This target sets a mixed chemical problem. Its exposed face has a greasy centre, formed by Phe45, Val49, Leu50, Ala66 and Phe77, and a rim that carries both signs of charge: Arg52 and Arg65 are positive, while Asp47, Asp53 and Glu73 are negative. A binder has to cover the first without stranding the second. The target is an aminotransferase class I/classII large domain-containing protein from bacteria, and the sequence shown may be only one domain of it.

Target sequence: MQREKVSKELKSLPLQVWRSAANFILFKPLETVDMSGNDLWKALFNDSVLVRDCSNWPNLTDCLRATIGTEQENNSFIDSLKAILG

The binder is a 93-residue helical miniprotein. Its loop before helix 3, together with helices 3 and 4, faces the target.

Starting binder: SEDELFERLVAAVERIVRKAGRIPPDDPNVREYFAGDVQEIEELLRRMGVPLFISVDDMLDDLADDEGKEEFIEELADIVEFIREKLRAKRSQ

Everything here is computed, not measured: the complexes are models, and the binding effects are predictions from scoring their interfaces. Each design changes two binder residues of the template, the best design so far. The starting binder is the first template. Try to guess each result before reading it.

The first design carries D58Q and F82W. In the template, Asp58 on helix 3 makes only marginal contact with the target's Arg52, while Phe82 on helix 4 lies against Phe45, Ser48, Val49 and Leu50. Relative to the template, the pair is predicted to strongly disfavor complex formation with the target. The model finds no reliable placement for either new side chain. One likely factor is size, since Trp is bulkier than the Phe it replaces. The template stays.

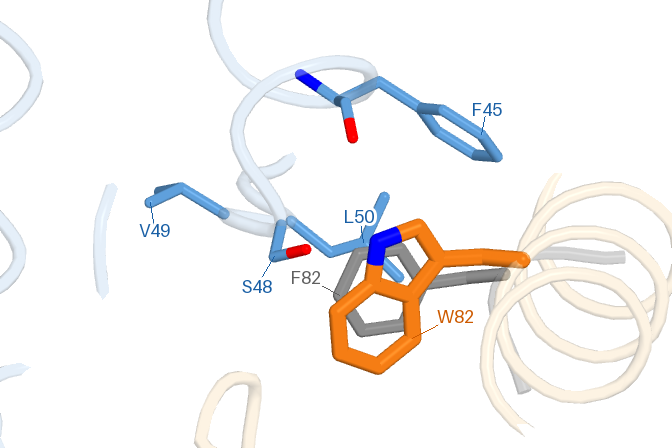
F82W, with the old side chain in gray, the new one in orange and the target's Phe45, Ser48, Val49 and Leu50 in blue; the variant is laid onto the earlier design's pose. Throughout, dashed lines are the polar contacts of just the one model drawn; some don't hold up in repeat predictions, and the text doesn't count them.

The next design combines F53R with K69P. Phe53, in the binding loop, covers Val49, Leu50, Ala66, Glu73 and Phe77, and its backbone pairs with Leu50 and Thr67. Lys69, on helix 4, has no steady target contact. The effect of the pair on binding, judged against the template, is predicted to be a large reduction. Neither residue is placed with confidence. Arg53 probably puts a charge where the target is mostly nonpolar, though a proline within a helix could also do harm. The template is unchanged.

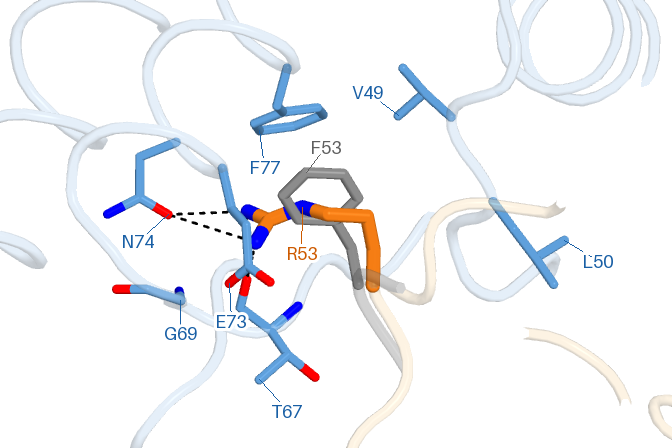
F53R beside the target's Val49, Leu50, Thr67, Gly69, Glu73, Asn74 and Phe77.

Now come E71Q and F82L. Glu71, on helix 4, only grazes Asn56 and Trp57; Phe82 has the contacts described above. With both replacements made, recognition of the target is predicted to deteriorate badly. Again the modelled interface is not dependable enough to read new contacts from. Leu is nonpolar like Phe but smaller and not aromatic, so it probably fills the space near Phe45 less well. The template stands.

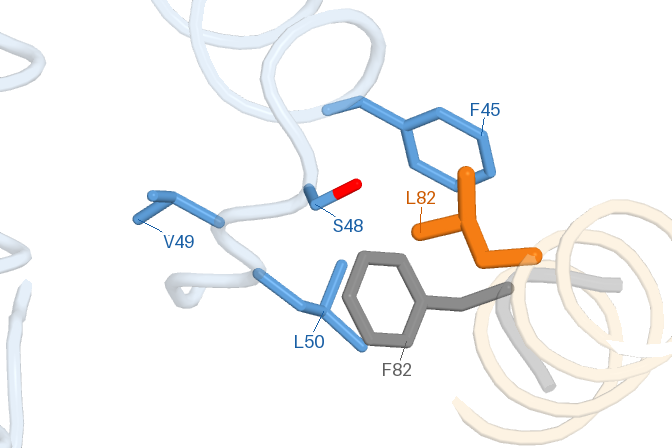
F82L near the target's Phe45, Ser48, Val49 and Leu50, laid onto the earlier design's pose.

This design pairs I54L with I79W. Ile54, in the loop, touches Leu50, Val51 and Arg52, and Ile79, on helix 4, touches Leu50. The double variant, set against the template, is predicted to be a much weaker binder of the target. No trustworthy contacts emerge for Leu54 or Trp79. The larger change in size is at position 79, which makes Trp the likelier problem, but this design alone cannot settle it. The template is kept.

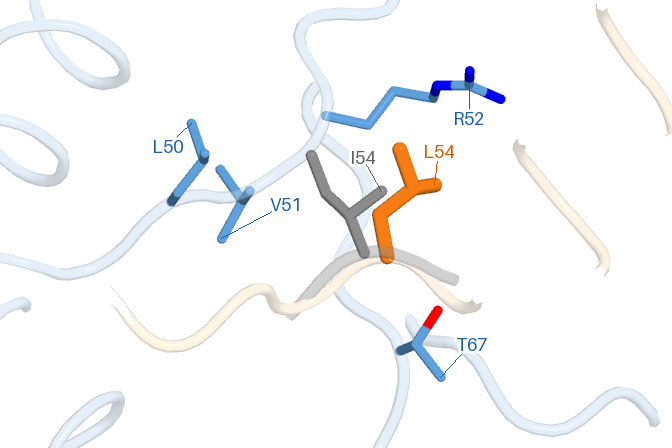
I54L with the target's Leu50, Val51, Arg52 and Thr67.

Here the replacements are P51R and F72Q. Pro51, in the loop, rests on Glu73, and Phe72, on helix 4, has no steady target contact. Relative to the template, the pair is predicted to strongly favor complex formation with the target. Arg51 forms a salt bridge with Asp47, hydrogen-bonds to that residue's backbone and to Ser76, and pairs through its own backbone with Ser48 and Leu50. Gln72 hydrogen-bonds to Arg52. Elsewhere, binder Val50 reaches Phe45 and Glu71 now packs on Asn56 and Trp57, while Asp62 loses its salt bridge with Arg65. Opposite charges at Arg51 and Asp47 probably help, but the two replacements are not separated. This design becomes the template.

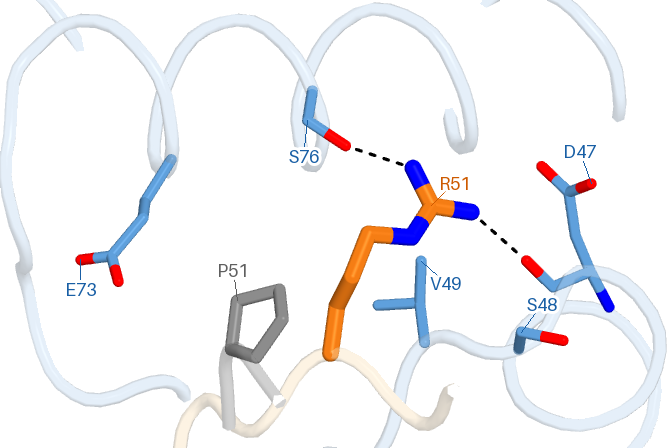
P51R with the target's Asp47, Ser48, Val49, Glu73 and Ser76.

On the new template, I54L is joined by E75Q. Ile54 still touches Leu50, Val51 and Arg52. Glu75, on helix 4, forms a salt bridge with Arg52 and a hydrogen bond to the backbone of Asp53. The effect of the pair on binding, judged against the template, is predicted to be neutral. Leu54 keeps all three contacts, and Gln75 still hydrogen-bonds to Arg52. Leu matches Ile in size and polarity, which probably explains its easy fit. The template is not replaced.

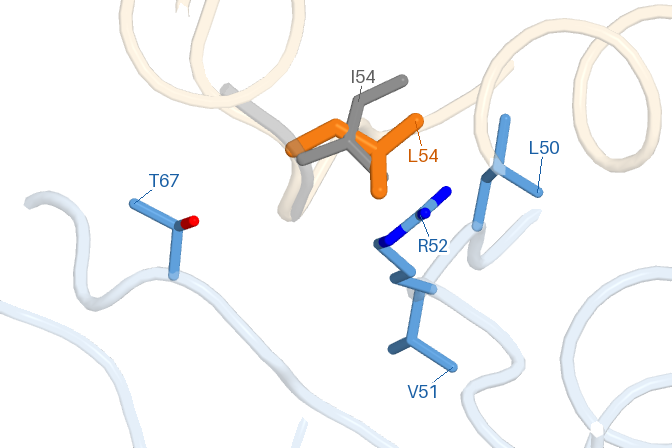
I54L with the target's Leu50, Val51, Arg52 and Thr67, in the new template.

The following design has E71R and I79Q. Glu71 packs on Asn56 and Trp57; Ile79 now packs on Trp41, Phe45 and Leu50. With both made, recognition of the target is predicted to continue essentially unaltered. Arg71 keeps Trp57 but gives up Asn56, and Gln79 holds all three of its neighbors. Gln is not much larger than Ile, so it can probably occupy the same space. With no gain, the template remains.

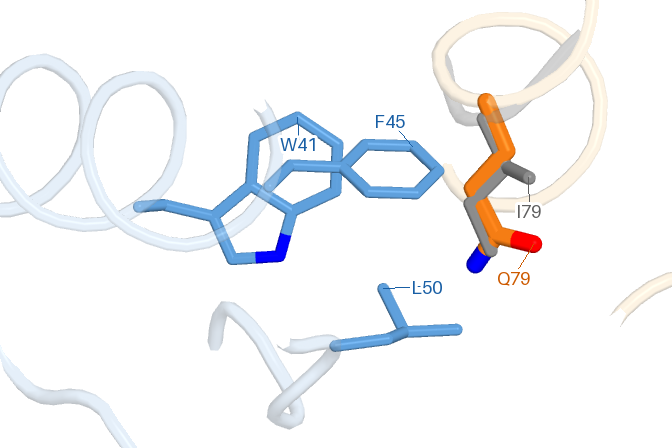
I79Q with the target's Trp41, Phe45 and Leu50.

Next are G49R and S55I, at the two ends of the binding loop. Gly49 comes just within reach of Ser48, and Ser55 just within reach of Thr67. The double variant, set against the template, is predicted to be a much weaker binder of the target. Neither new side chain settles into a believable position. Both replacements add bulk close to the target, so crowding is a plausible cause. The template stays.

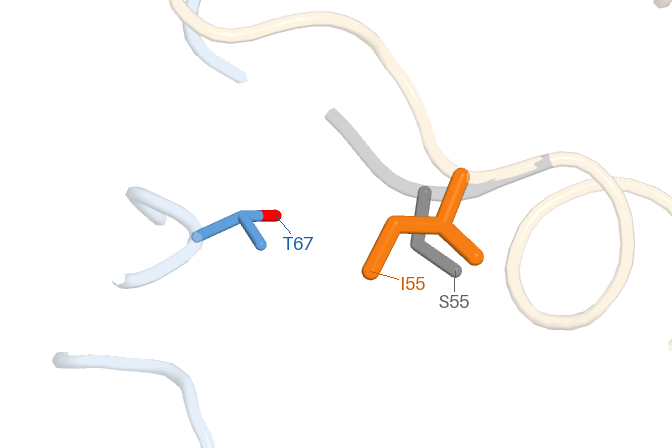
S55I beside the target's Thr67.

Now I54V is combined with E71P. Ile54 has its usual three neighbors, and Glu71 packs on Asn56 and Trp57. Relative to the template, the pair seems, by prediction, to disfavor complex formation with the target. Val54 retains Leu50, Val51 and Arg52, whereas Pro71 loses its target contacts. Proline fits poorly inside a helix, so it is the likelier culprit. The template is retained.

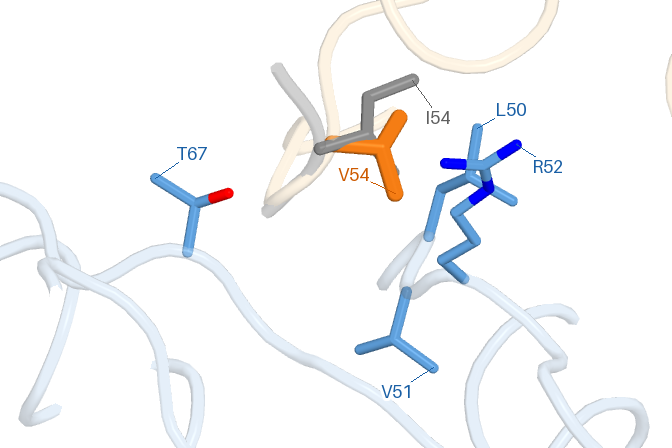
I54V with the target's Leu50, Val51, Arg52 and Thr67.

Position 54 changes again in I54Q, alongside I83W. Ile54 packs on Leu50, Val51 and Arg52, and Ile83, on helix 4, packs on Phe45. The effect of the pair on binding, judged against the template, is predicted to be a reduction. Gln54 hydrogen-bonds to the backbone of Val51 and touches Arg52, but no longer covers Leu50. Trp83 keeps Phe45, while Gln72 loses its hydrogen bond to Arg52. A polar side chain probably suits nonpolar Leu50 less well. The template does not change.

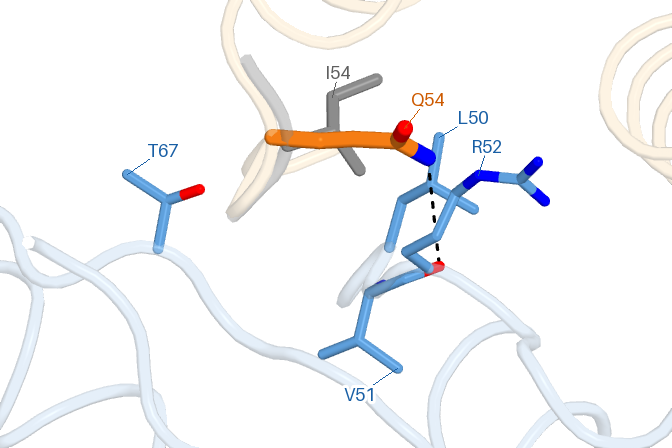
I54Q with the target's Leu50, Val51, Arg52 and Thr67.

This design brings together I54T and I79Y. The two isoleucines share Leu50; Ile54 also touches Val51 and Arg52, and Ile79 also touches Trp41 and Phe45. With both made, recognition of the target is predicted to deteriorate. Thr54 keeps its three contacts, but Tyr79 loses Phe45, and Glu75 loses its hydrogen bond to the backbone of Asp53. Tyr is larger than Ile and may fit less easily here. The template holds.

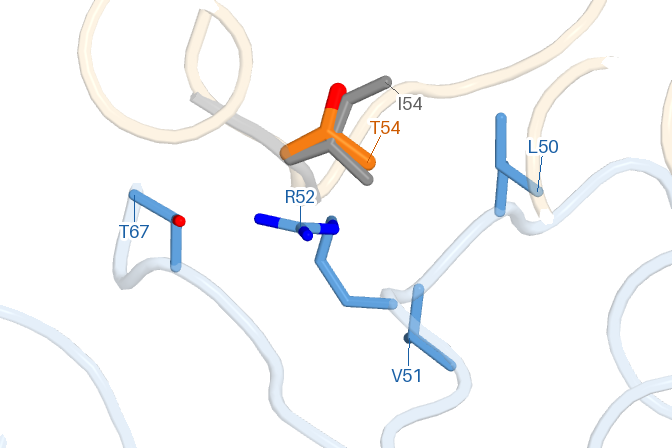
I54T with the target's Leu50, Val51, Arg52 and Thr67.

I79Y returns, now with K86Y. Ile79 packs on Trp41, Phe45 and Leu50, while Lys86, near the end of helix 4, lies at the margin of Phe45, Asn46 and Ser48. The double variant, set against the template, is predicted to be a much weaker binder of the target. The model gives no reliable contacts for either tyrosine. As I79Y came with a smaller loss in the previous design, K86Y may add to the damage, perhaps because it removes a positive charge near the acidic Asp47. The template is unaltered.

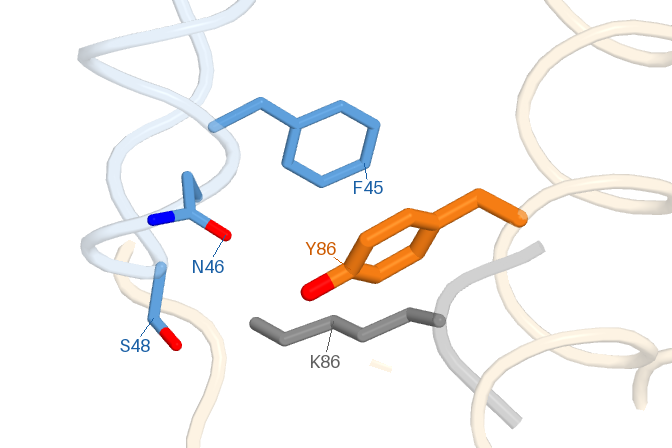
K86Y near the target's Phe45, Asn46 and Ser48, laid onto the earlier design's pose.

Here I54L meets D58K. Ile54 has its familiar contacts, and Asp58, on helix 3, forms a salt bridge with Arg65. Relative to the template, the pair is predicted to strongly disfavor complex formation with the target. No dependable interface is modelled. Since I54L was tolerated beside E75Q, suspicion falls on Lys58, whose positive charge would probably be repelled by Arg65. The template carries on.

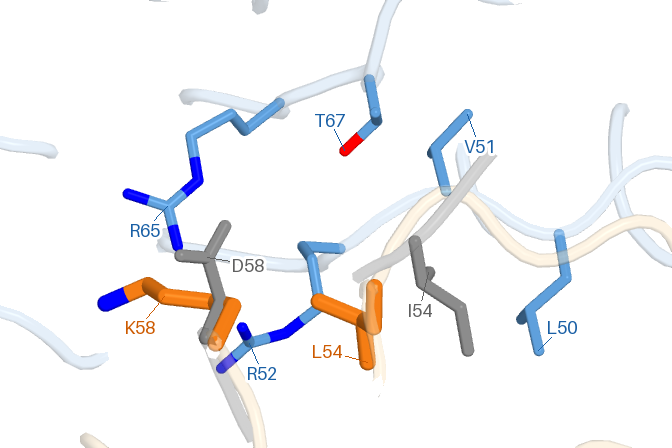
I54L and D58K with the target's Leu50, Val51, Arg52, Arg65 and Thr67, laid onto the earlier design's pose.

The next pair is F53E and M59L. Phe53 packs on Val49, Ala66, Glu73 and Phe77, with backbone pairing to Leu50 and Thr67; Met59, on helix 3, is only marginally in touch with Arg52. The effect of the pair on binding, judged against the template, is predicted to be a large reduction. Neither residue gains a credible placement. Glu53 probably suffers as a charged group in a nonpolar setting, with acidic Glu73 close by. The template stays put.

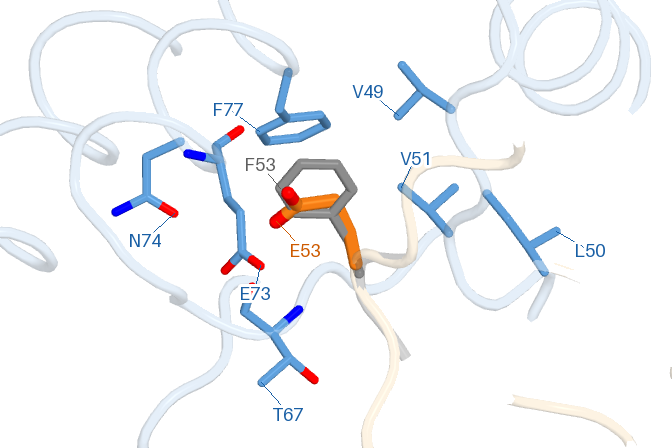
F53E with the target's Val49, Leu50, Val51, Thr67, Glu73, Asn74 and Phe77.

L45M and E75K follow. Leu45, on helix 2, just reaches Leu50, while Glu75 has its salt bridge with Arg52 and its hydrogen bond to the backbone of Asp53. With both made, recognition of the target is predicted to deteriorate. Met45 packs on Leu50. Lys75 turns to Asp53, forming a salt bridge there, and Asp58 takes up Arg52 instead; Gln72 loses its hydrogen bond to Arg52. Lys and Arg52 carry like charges, which probably costs more than the new salt bridge returns. The template is kept.

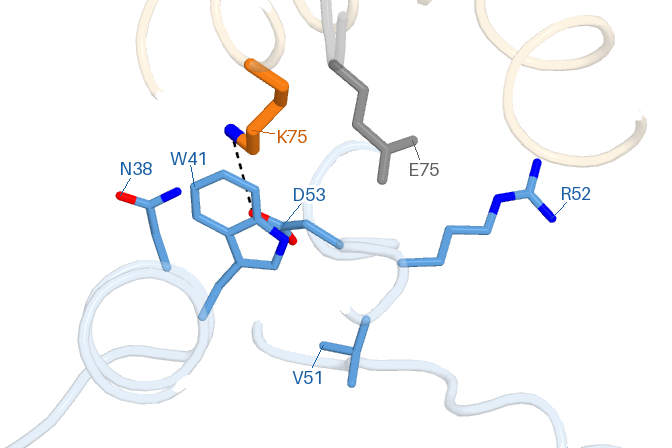
E75K with the target's Asn38, Trp41, Val51, Arg52 and Asp53.

This design joins V30A to D62L. Val30, on helix 2, has no steady target contact. Asp62, on helix 3, forms a salt bridge with Arg52 and packs on Trp57. The double variant, set against the template, is predicted to be a stronger binder of the target. Leu62 packs on both Arg52 and Trp57, and Phe53 and Asp58 each gain a hydrogen bond to Thr67, although binder Leu52 loses Leu50. Nonpolar Leu probably suits Trp57, and Glu75 still pairs with Arg52. Ala30 touches nothing on the target, but its share in the gain is unknown. This design becomes the template.

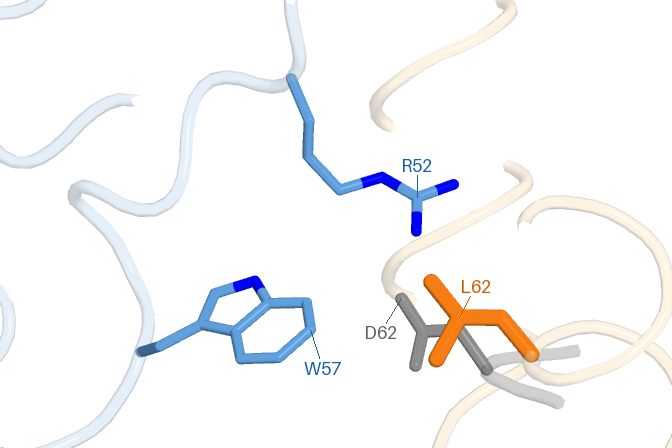
D62L with the target's Arg52 and Trp57.

That last design is the overall best, predicted to bind far more strongly than the starting binder. It carries P51R, F72Q, V30A and D62L.

Final binder: SEDELFERLVAAVERIVRKAGRIPPDDPNAREYFAGDVQEIEELLRRMGVRLFISVDDMLDLLADDEGKEEQIEELADIVEFIREKLRAKRSQ

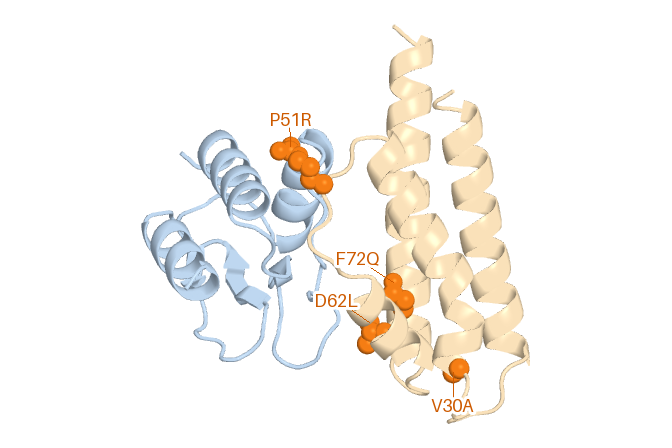
The whole final complex, with the target in pale blue, the binder in pale orange and the side chains that differ from the start as orange spheres.

What does this target want from a binder? The predictions favor an aromatic anchor at each end of the contact: Phe53 over Val49, Ala66 and Phe77, and Phe82 against Phe45. Both charged replacements at 53, and both Trp and Leu at 82, appeared only in much weaker designs, though always with a second change. Position 54 favors a nonpolar side chain, Ile or Leu; the Val, Thr and Gln designs were weaker, but their partners blur the lesson.

Around the rim, the predictions favor matching charge. Arg51 answers Asp47, Asp58 answers Arg65, and Glu75 answers Arg52. Gln is tolerated at 75, while Lys came with a loss. More charge is not always better, since Leu62 beside Trp57 came with a gain despite giving up a salt bridge. Position 79 accepts Ile or Gln, and its Trp and Tyr designs all fared worse.

The predictions advise against charge at 53, positive charge at 58, added bulk at 49 and 55, and proline within helix 4. Because replacements came in pairs, these remain leads to test one at a time.